# Designing an antibody Fv against a Paenibacillaceae peptidase A2 domain-containing protein

How does an antibody grip a surface made largely of strands, where charged side chains sit among hydrophobic ones and glycines offer little but backbone? That is the problem posed by this site on a peptidase A2 domain-containing protein from Paenibacillaceae.

The target sequence, possibly one domain of the protein, is: MRIQIQNGLPIVSMTLKQDQKSIHLTNVLFDTGCAATVFDTDLLSRIGIQIDFMNGKAKRMYGIGGTSEICYEQIIPNLKIDTIQFTSFPIQLGSIQEPYGFDGILGIDFMLRAKLKADFESLQIFYSS

The starting Fv is: VH: QVQLQESGAEVMKPGASVKISCKATGYTFTKYATEWMKQRPGGGLEYIGEINLLLNTIYYNEKFKGKATFTADTSSNTAYMQLSSLTSEDSAVYYCARMDLYNAYWGQGTTLTVSS VL: DIELTQSPATLSVTPGDSVSLSCRASQSVDNAFHWYQQKSHEPPRLLIKYISVLQSGIPSRFSGSGSGTDFTLSINSVETEDFGMYFCGQRNELPDTFGGGTKLEIK

Backbone model:
Amino acid sequence: MRIQIQNGLPIVSMTLKQDQKSIHLTNVLFDTGCAATVFDTDLLSRIGIQIDFMNGKAKRMYGIGGTSEICYEQIIPNLKIDTIQFTSFPIQLGSIQEPYGFDGILGIDFMLRAKLKADFESLQIFYSS
Amino acid sequence: QVQLQESGAEVMKPGASVKISCKATGYTFTKYATEWMKQRPGGGLEYIGEINLLLNTIYYNEKFKGKATFTADTSSNTAYMQLSSLTSEDSAVYYCARMDLYNAYWGQGTTLTVSS
Amino acid sequence: DIELTQSPATLSVTPGDSVSLSCRASQSVDNAFHWYQQKSHEPPRLLIKYISVLQSGIPSRFSGSGSGTDFTLSINSVETEDFGMYFCGQRNELPDTFGGGTKLEIK
């Protein structure tokens, strides 16, 4: 995937797919300072991913300045992100598009699971097989 | 200086409703969540939930759904918690708080007594 | 909900004694574990955040330790101003939960 610098921030695009539905996210923040990956709740609802109040977990995330927000962490079975199929990857759902303008935030958890290499000279992110 | 000022003590009858206020000063009220806690006699603390005006979200602890309702007035920088259908189990001290990554700020507490 | 179990319920000590308060979580709370102090007729105040980090203005005789599910608050040489209630709390997973408290009282 390619990095686009917008307002000094590294932004990426990705495609999420579950069960025959897909969505293209074009404003995802690449954030090594975030422990958990979050996607916007309303956007993911368009491909049938809803907050699982029965089996999910509500967790706190902190923004710049230490402000807190609540996100809902759950495992999405058979989630595909770009070319990678996940069978049990926990993601968080949160209302982030309206206040922050991001479709999602890629955290360290995704970067470690996908074994990413980020090259800021070429502005590219490589998936390691 | 961050301050949270709650409304005064309340004595209520069973079945009534009460509205506790929490006026915020010394910070941008709409940038932080306002949290609510209950402390029964004997010292136990329970998290009721929170209202976040930046995100326009409300979270209720499942235990307090239907009991507590949060609102806020941004023109007066005041958060409110309404407790409905009061019983003796609702007799407690109620705190509002602002808790962030670095700090915790608590109101002085509102004592609610529900007696027949 | 994550249950926090504090022990003992009461500690009776003489000023100058050193004490330890225990808190155990029913599951891991990562580092989102905090200690609060509450004196009579006052709201709680944050004492130690993230297991071991003293809040600004808290004397160095207080210290926190632990990991995962087992946590300890230590007071080295208790002073008369330290008497009151101590609560542990977790903010790792909602709803936030608190321990039942330990009362530190004069012997």
């Amino acid at each position: 995937m390619r990095i686009q610098i917008q307002n000094g921030l590294p932004i990426v695009s990705m495609t999420l797919k579950q069960d025959q539905k897909s969505i293209h996210l074009t404003n995802v923040l690449f954030d090594t300072g975030c422990a958990a990956t979050v996607f916007d709740t309303d956007l993911l609802s368009r491909i049938g991913i809803q907050i699982d109040f029965m089996n999910g977990k509500a967790k706190r995330m902190y923004g710049i300045g230490g402000t807190s927000e609540i996100c809902y962490e759950q495992i999405i079975p058979n989630l595909k992100i770009d070319t990678i199929q996940f069978t049990s990857f926990p993601i968080q759902l949160g209302s982030i598009q309206e206040p922050y303008g991001f479709d999602g935030i890629l955290g360290i958890d995704f970067m470690l699971r996908a074994k990413l290499k980020a090259d800021f000279e070429s502005l590219q992110i490589f998936y390691s097989s | 200086q961050v301050q949270l000022q709650e409304s005064g003590a309340e004595v209520m009858k069973p079945g009534a409703s009460v509205k506790i206020s929490c006026k915020a000063t010394g910070y941008t009220f709409t940038k932080y969540a306002t949290e609510w806690m209950k402390q029964r006699p004997g010292g136990g603390l329970e998290y009721i939930g929170e209202i976040n005006l930046l995100l326009n979200t409300i979270y209720y602890n499942e235990k307090f759904k239907g009991k507590a309702t949060f609102t806020a007035d941004t023109s007066s920088n005041t958060a409110y918690m309404q407790l409905s259908s009061l019983t003796s189990e609702d007799s407690a001290v109620y705190y509002c708080a602002r808790m962030d990554l670095y700090n915790a700020y608590w109101g002085q507490g509102t004592t609610l007594t529900v007696s027949s | 909900d994550i249950e926090l179990t504090q022990s003992p319920a009461t500690l009776s000590v003489t000023p100058g004694d050193s004490v330890s308060l225990s808190c155990r979580a029913s599951q891991s709370v990562d580092n989102a574990f905090h200690w609060y102090q509450q004196k009579s007729h006052e709201p709680p105040r944050l004492l130690i955040k993230y297991i071991s980090v003293l809040q600004s203005g808290i004397p160095s005789r207080f210290s926190g330790s632990g990991s995962g599910t087992d946590f300890t608050l230590s007071i080295n040489s208790v002073e008369t101003e330290d008497f009151g209630m101590y609560f542990c709390g977790q903010r790792n997973e909602l709803p936030d939960t608190f321990g039942g408290g330990t009362k530190l009282e004069i012997k």

All structures and binding effects here are computed, and only experiments could confirm them. Numbering is sequential along each chain rather than following an antibody scheme. Binder residues are marked VH or VL, and unmarked residues belong to the target. Each step alters the template, meaning the best design so far.

1. Does the variant with VH D100A and VL E93A outperform the template? No, it is predicted to do far worse. In the template, VH D100 in CDR-H3 only grazes Y62 and G66, while VL E93 in CDR-L3 rests against K57. The variant has no reliable modelled pose, so contacts cannot show which substitution is responsible.

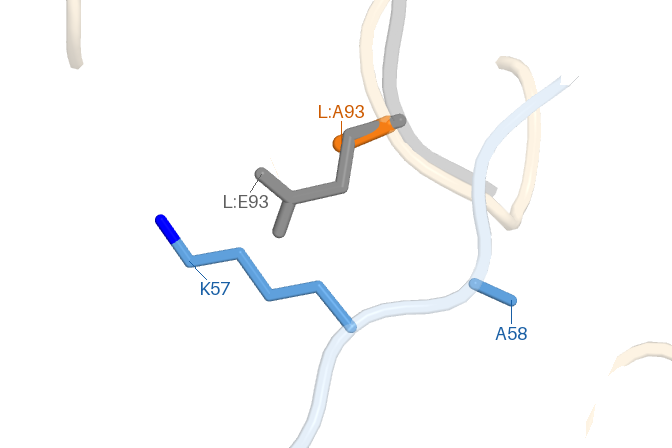
VL E93A is shown near target K57 and A58, with the variant laid onto the template's pose, the old side chain gray, the new one orange and target residues blue. The close-ups each come from a single predicted structure, whose polar contacts are dashed; a bond that most other predictions lack is treated as absent in the text.

2. True or false: VH L55H with VL L94W strengthens binding? False; predicted binding gets much weaker. VH L55 in CDR-H2 lies against E69, P99 and Y100. VL L94 makes a backbone hydrogen bond with A58 and nestles against A58, K59, R60 and I70. Tryptophan may be too bulky there, but the variant cannot be placed with confidence, and the histidine could also be at fault.

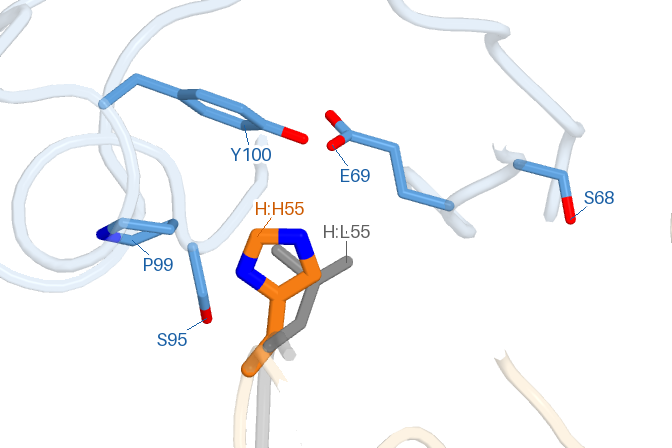
VH L55H is overlaid on the template's pose near target S68, E69, S95, P99 and Y100.

3. With VH E50M and VH Y59L, does the binder become less sticky? No, it is predicted to be about equally sticky, and the template stays. Both CDR-H2 positions keep touching I70, but methionine gives up the salt bridge from VH E50 to R60. Either that bridge is dispensable or the new hydrophobic side chains make up for it.

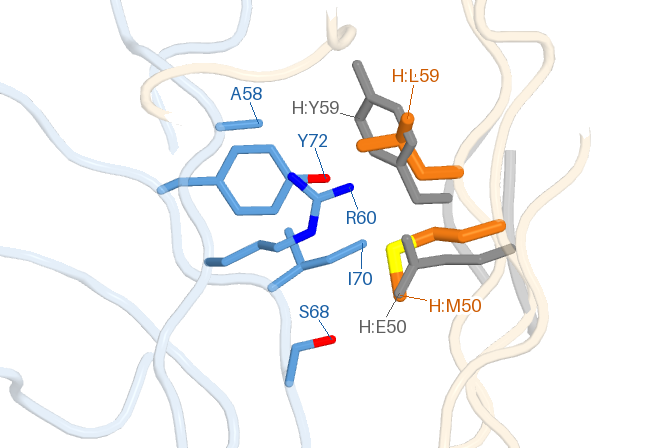
VH E50M and VH Y59L appear with target A58, R60, S68, I70 and Y72.

4. Is it correct that VH L54M with VL R91Q outperforms the template? No, the pair is predicted to fall far short. VH L54 only brushes P99 and Y100, while VL R91 in CDR-L3 lies against R60 despite their shared positive charge. Glutamine would remove that repulsion, yet no dependable pose emerges, and the loss goes unexplained.

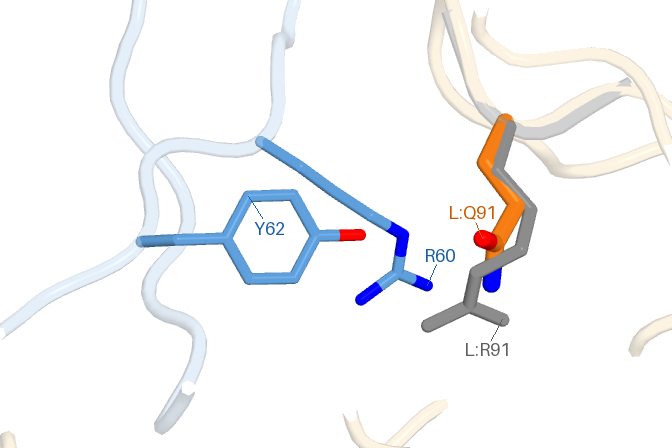
VL R91Q is overlaid on the template's pose beside target R60 and Y62.

5. Is it true that VH Y102Q with VL R91W strengthens binding? No, computed binding gets far weaker. The substitutions remove a CDR-H3 ring that covers G66 and put a bulky ring in place of the arginine beside R60. Either could be costly, and the variant's placement is too uncertain to say more.

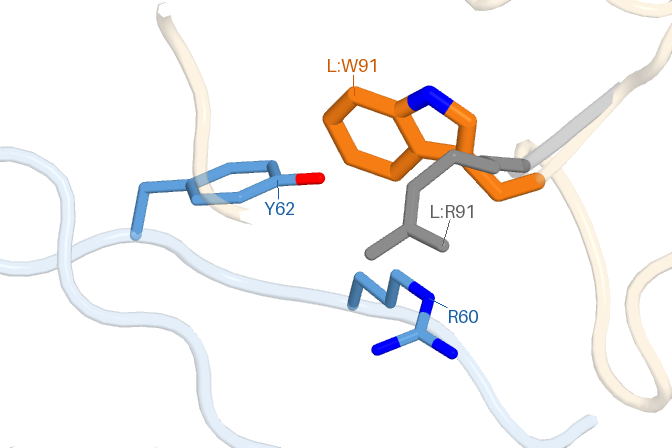
VL R91W is overlaid on the template's pose beside target R60 and Y62.

6. Do VH E35Q and VL N92Y make the binder less sticky? Yes, it is predicted to be less sticky. In the template, VH E35 in CDR-H1 forms a salt bridge with R60, and VL N92 skims K59 and R60. Losing the negative charge is a plausible cause, though without a trustworthy pose the tyrosine cannot be excluded.

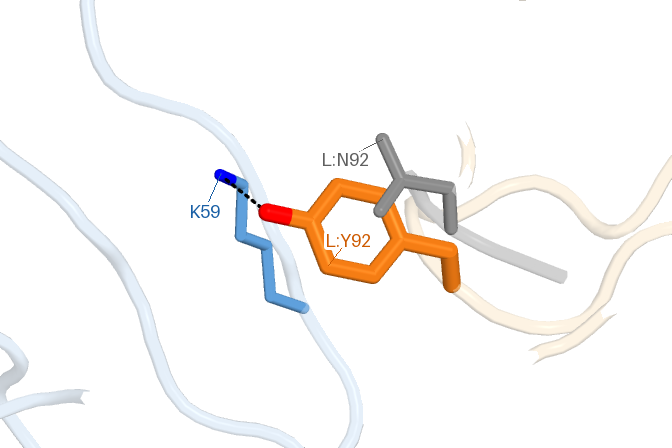
VL N92Y is shown with target K59.

7. Does the variant with VH N52F and VH L55T outperform the template? Yes, it is predicted to, and it becomes the new template. VH position 52 trades a hydrogen bond to the S68 backbone for ring packing against E69. The smaller VH T55 only grazes the patch that leucine covered, while neighboring VH L54 settles onto P99. CDR-H2 may fit better overall, but neither substitution can be credited alone.

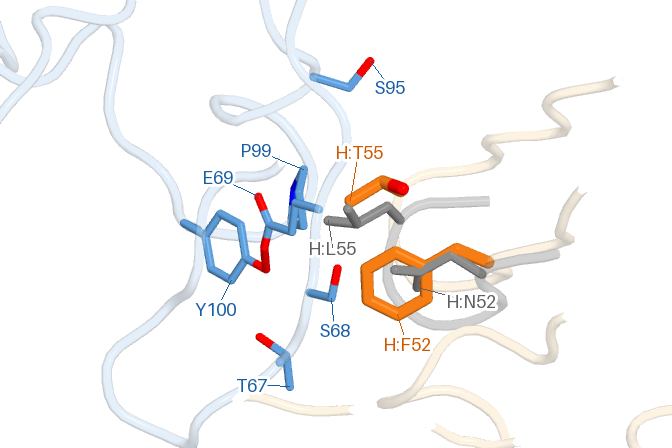
VH N52F and VH L55T appear with target T67, S68, E69, S95, P99 and Y100.

8. True or false: VH L101N with VL D30G strengthens binding? True; predicted binding improves, and both are carried forward. VH L101 in CDR-H3 lies against Y62 and G66 and pairs its backbone with G66. Asparagine keeps that pairing, adds hydrogen bonds to the G66 and S68 backbones, and contacts T67. Elsewhere, VH F52 meets T67, VL A32 meets Y62, and VL R91 gains a backbone hydrogen bond to Y62. An amide suits exposed backbone, but the CDR-L1 glycine may help indirectly, although neither it nor the aspartate steadily touches the target.

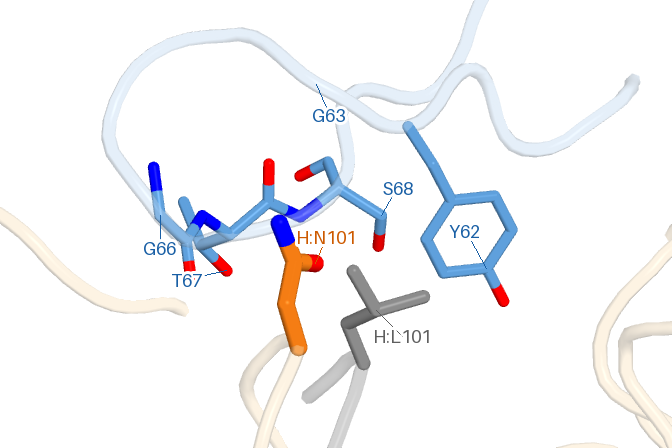
VH L101N is shown among target Y62, G63, G66, T67 and S68.

9. With VH L54W and VL R91W, does the binder become less sticky? Yes, it is predicted to be far less sticky. In the template, VH L54 now rests on P99 and Y100, and VL R91 engages R60 and Y62. Tryptophan could crowd either spot, but the variant yields no convincing pose in which to check.

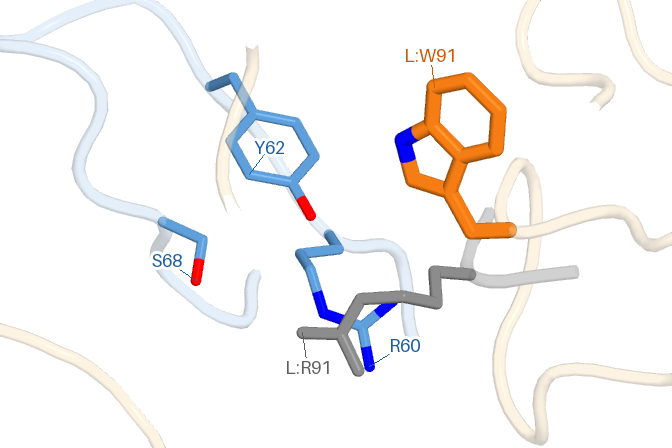
VL R91W is shown with target R60, Y62 and S68.

10. Is it correct that VH K31F with VL A32V outperforms the template? No, it is predicted to underperform by a wide margin. VH position 31 hardly reaches T67 with either side chain. In CDR-L1, valine loses the contact that VL A32 makes with Y62. VH F52 also leaves T67, while VL R91 gains a hydrogen bond to Y62. These scattered changes suggest that the binder shifts on the target.

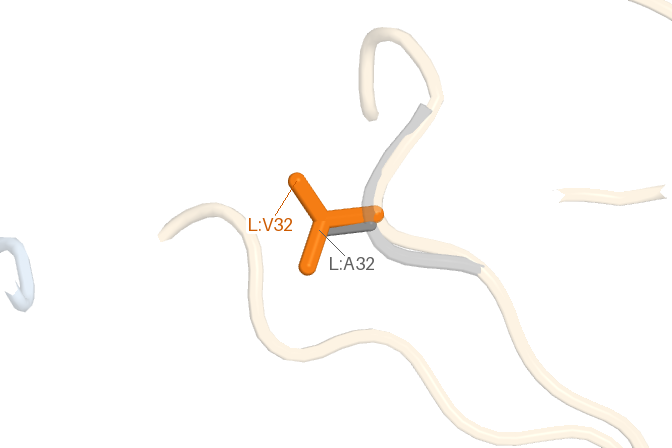
VL A32V is shown with the template laid onto the variant's pose and no target residue near enough to draw.

11. True or false: VH F52K strengthens binding? True; modelled binding improves, and the lysine joins the template. Where phenylalanine leans on T67, lysine forms a hydrogen bond to the S68 backbone and a salt bridge with E69, so its charged tip appears to suit both partners. VH T55 also closes onto S95 and P99, and VH N101 bonds to the T67 backbone, though VH L54 loses Y100.

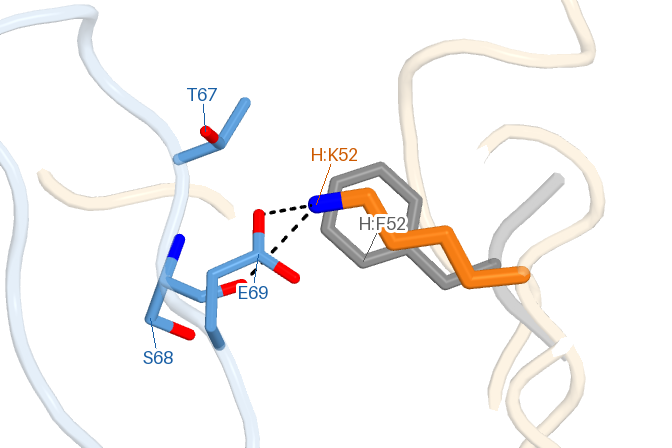
VH F52K is shown beside target T67, S68 and E69.

12. Do VH T55K and VL L94V make the binder less sticky? Yes, it is expected to be less sticky. The lysine gains a salt bridge with D42 and keeps S95, but exchanges P99 for E98. The shorter valine keeps the backbone bond to A58 but no longer reaches R60, while VL E93 picks up K59. Lost packing at either position may outweigh the new salt bridge.

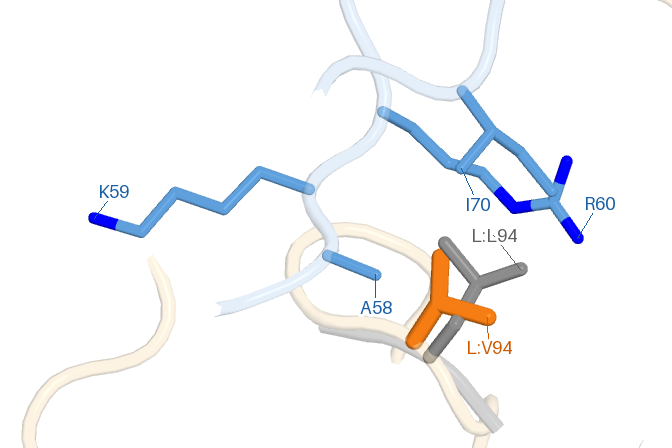
VL L94V appears with target A58, K59, R60 and I70.

13. Does the VL A32I variant outperform the template? No, it is predicted to underperform. Isoleucine touches Y62 as alanine does, but across the interface VH T55 loses S95. Together with the valine of step 10, this suggests that a larger, branched side chain here nudges the binder out of position.

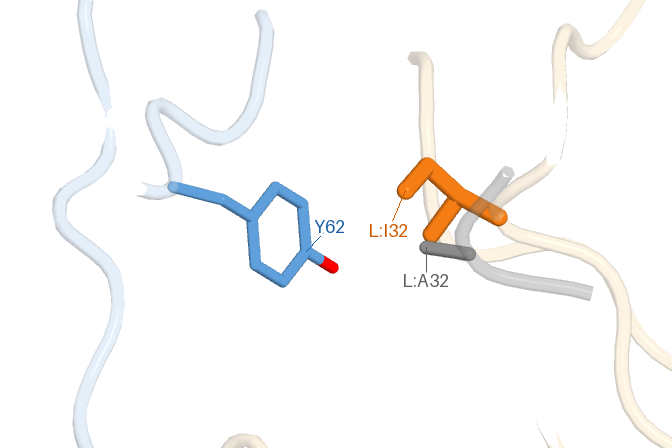
VL A32I is shown beside target Y62.

14. Is it true that VH E50Y strengthens binding? No, predicted binding gets much weaker. Tyrosine keeps the contact with I70 and loses the salt bridge to R60. Methionine loses the same bridge in step 3, alongside VH Y59L, with no clear penalty. Charge alone may therefore not explain the drop, and the rigid ring probably fits poorly beside R60.

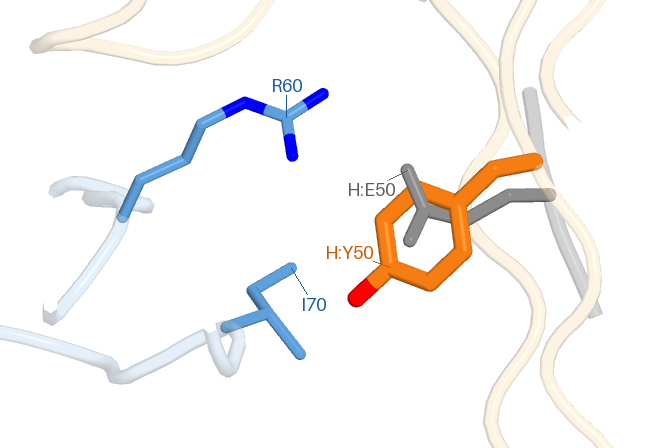
VH E50Y is shown with target R60 and I70.

15. With VH K52H, does the binder become less sticky? Yes, it is computed to be less sticky. Histidine makes a hydrogen bond to E69 in place of lysine's salt bridge and drops the bond to the S68 backbone, while VH T55 loses S95. Being shorter and mostly uncharged, histidine seems unable to serve both of lysine's partners.

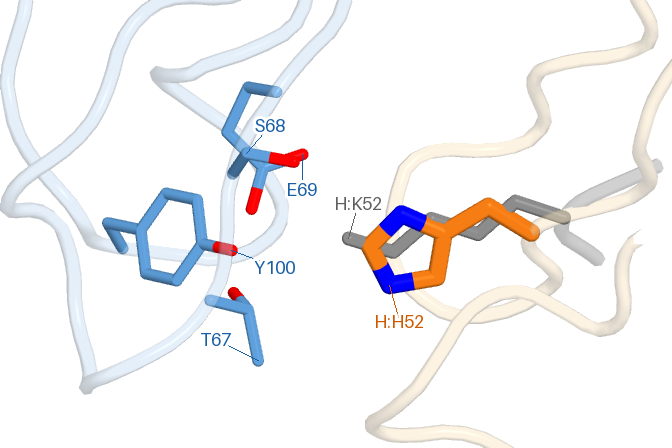
VH K52H appears with target T67, S68, E69 and Y100.

16. Is it correct that VL R91W with VL L94F outperforms the template? No, it is predicted to do far worse. Tryptophan only skims R60 and Y62, losing arginine's packing and backbone hydrogen bond. Phenylalanine keeps leucine's neighbors but not its backbone bond with A58. VH N101 also lets go of T67, and VL A32 of Y62, suggesting that extra bulk in CDR-L3 disturbs the neighboring loops.

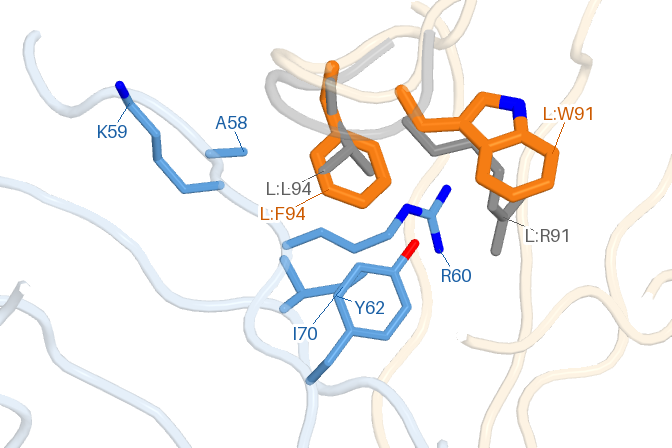
VL R91W and VL L94F appear with target A58, K59, R60, Y62 and I70.

The best design is the one from step 11, which is predicted to bind far better than the start, with moderate confidence in its modelled interface. Relative to the start, it carries VH N52K, VH L55T, VH L101N and VL D30G.

Its sequence is: VH: QVQLQESGAEVMKPGASVKISCKATGYTFTKYATEWMKQRPGGGLEYIGEIKLLTNTIYYNEKFKGKATFTADTSSNTAYMQLSSLTSEDSAVYYCARMDNYNAYWGQGTTLTVSS VL: DIELTQSPATLSVTPGDSVSLSCRASQSVGNAFHWYQQKSHEPPRLLIKYISVLQSGIPSRFSGSGSGTDFTLSINSVETEDFGMYFCGQRNELPDTFGGGTKLEIK

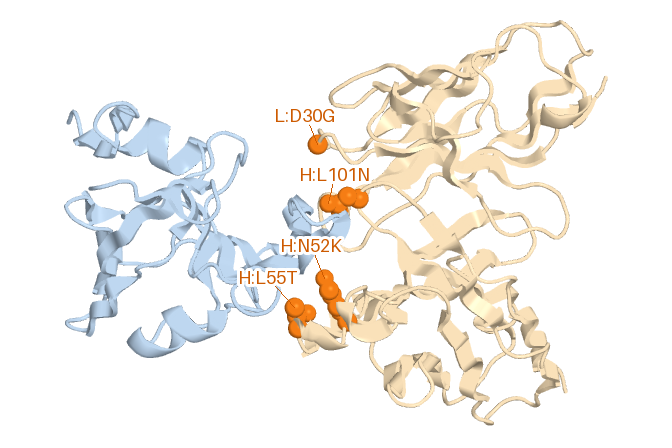
The whole final complex shows the target in pale blue and the binder in pale orange, with side chains that differ from the start as orange spheres.

What, then, does this target want from a binder? The predictions favor an acidic cradle for R60, built from VH E35, VH E50 and VL D96, with a hydrogen bond from the framework residue VH Y47. Along the stretch from G63 to E69, they favor polar side chains that can reach backbone. Lysine at VH 52, which also pairs with E69, has the most direct support. Asparagine at VH 101, which bonds to G63, G66 and T67 in the final model, is tested only with a companion substitution.

Around these bonds, the predictions favor modestly sized packing residues: leucine at VL 94 with its backbone bond to A58, alanine at VL 32 against Y62, and VH L54 and VH T55 at P99. The tyrosines VH Y32, VH Y59 and VH Y102 cover T67, I70 and G66, respectively. VL R91 is worth keeping despite its charge, since every variant replacing it is predicted to fare far worse, although none changes it alone. The predictions argue against tyrosine at VH 50, histidine in place of VH K52, branched residues at VL 32 and, less certainly, large aromatics at VL 91 and VL 94.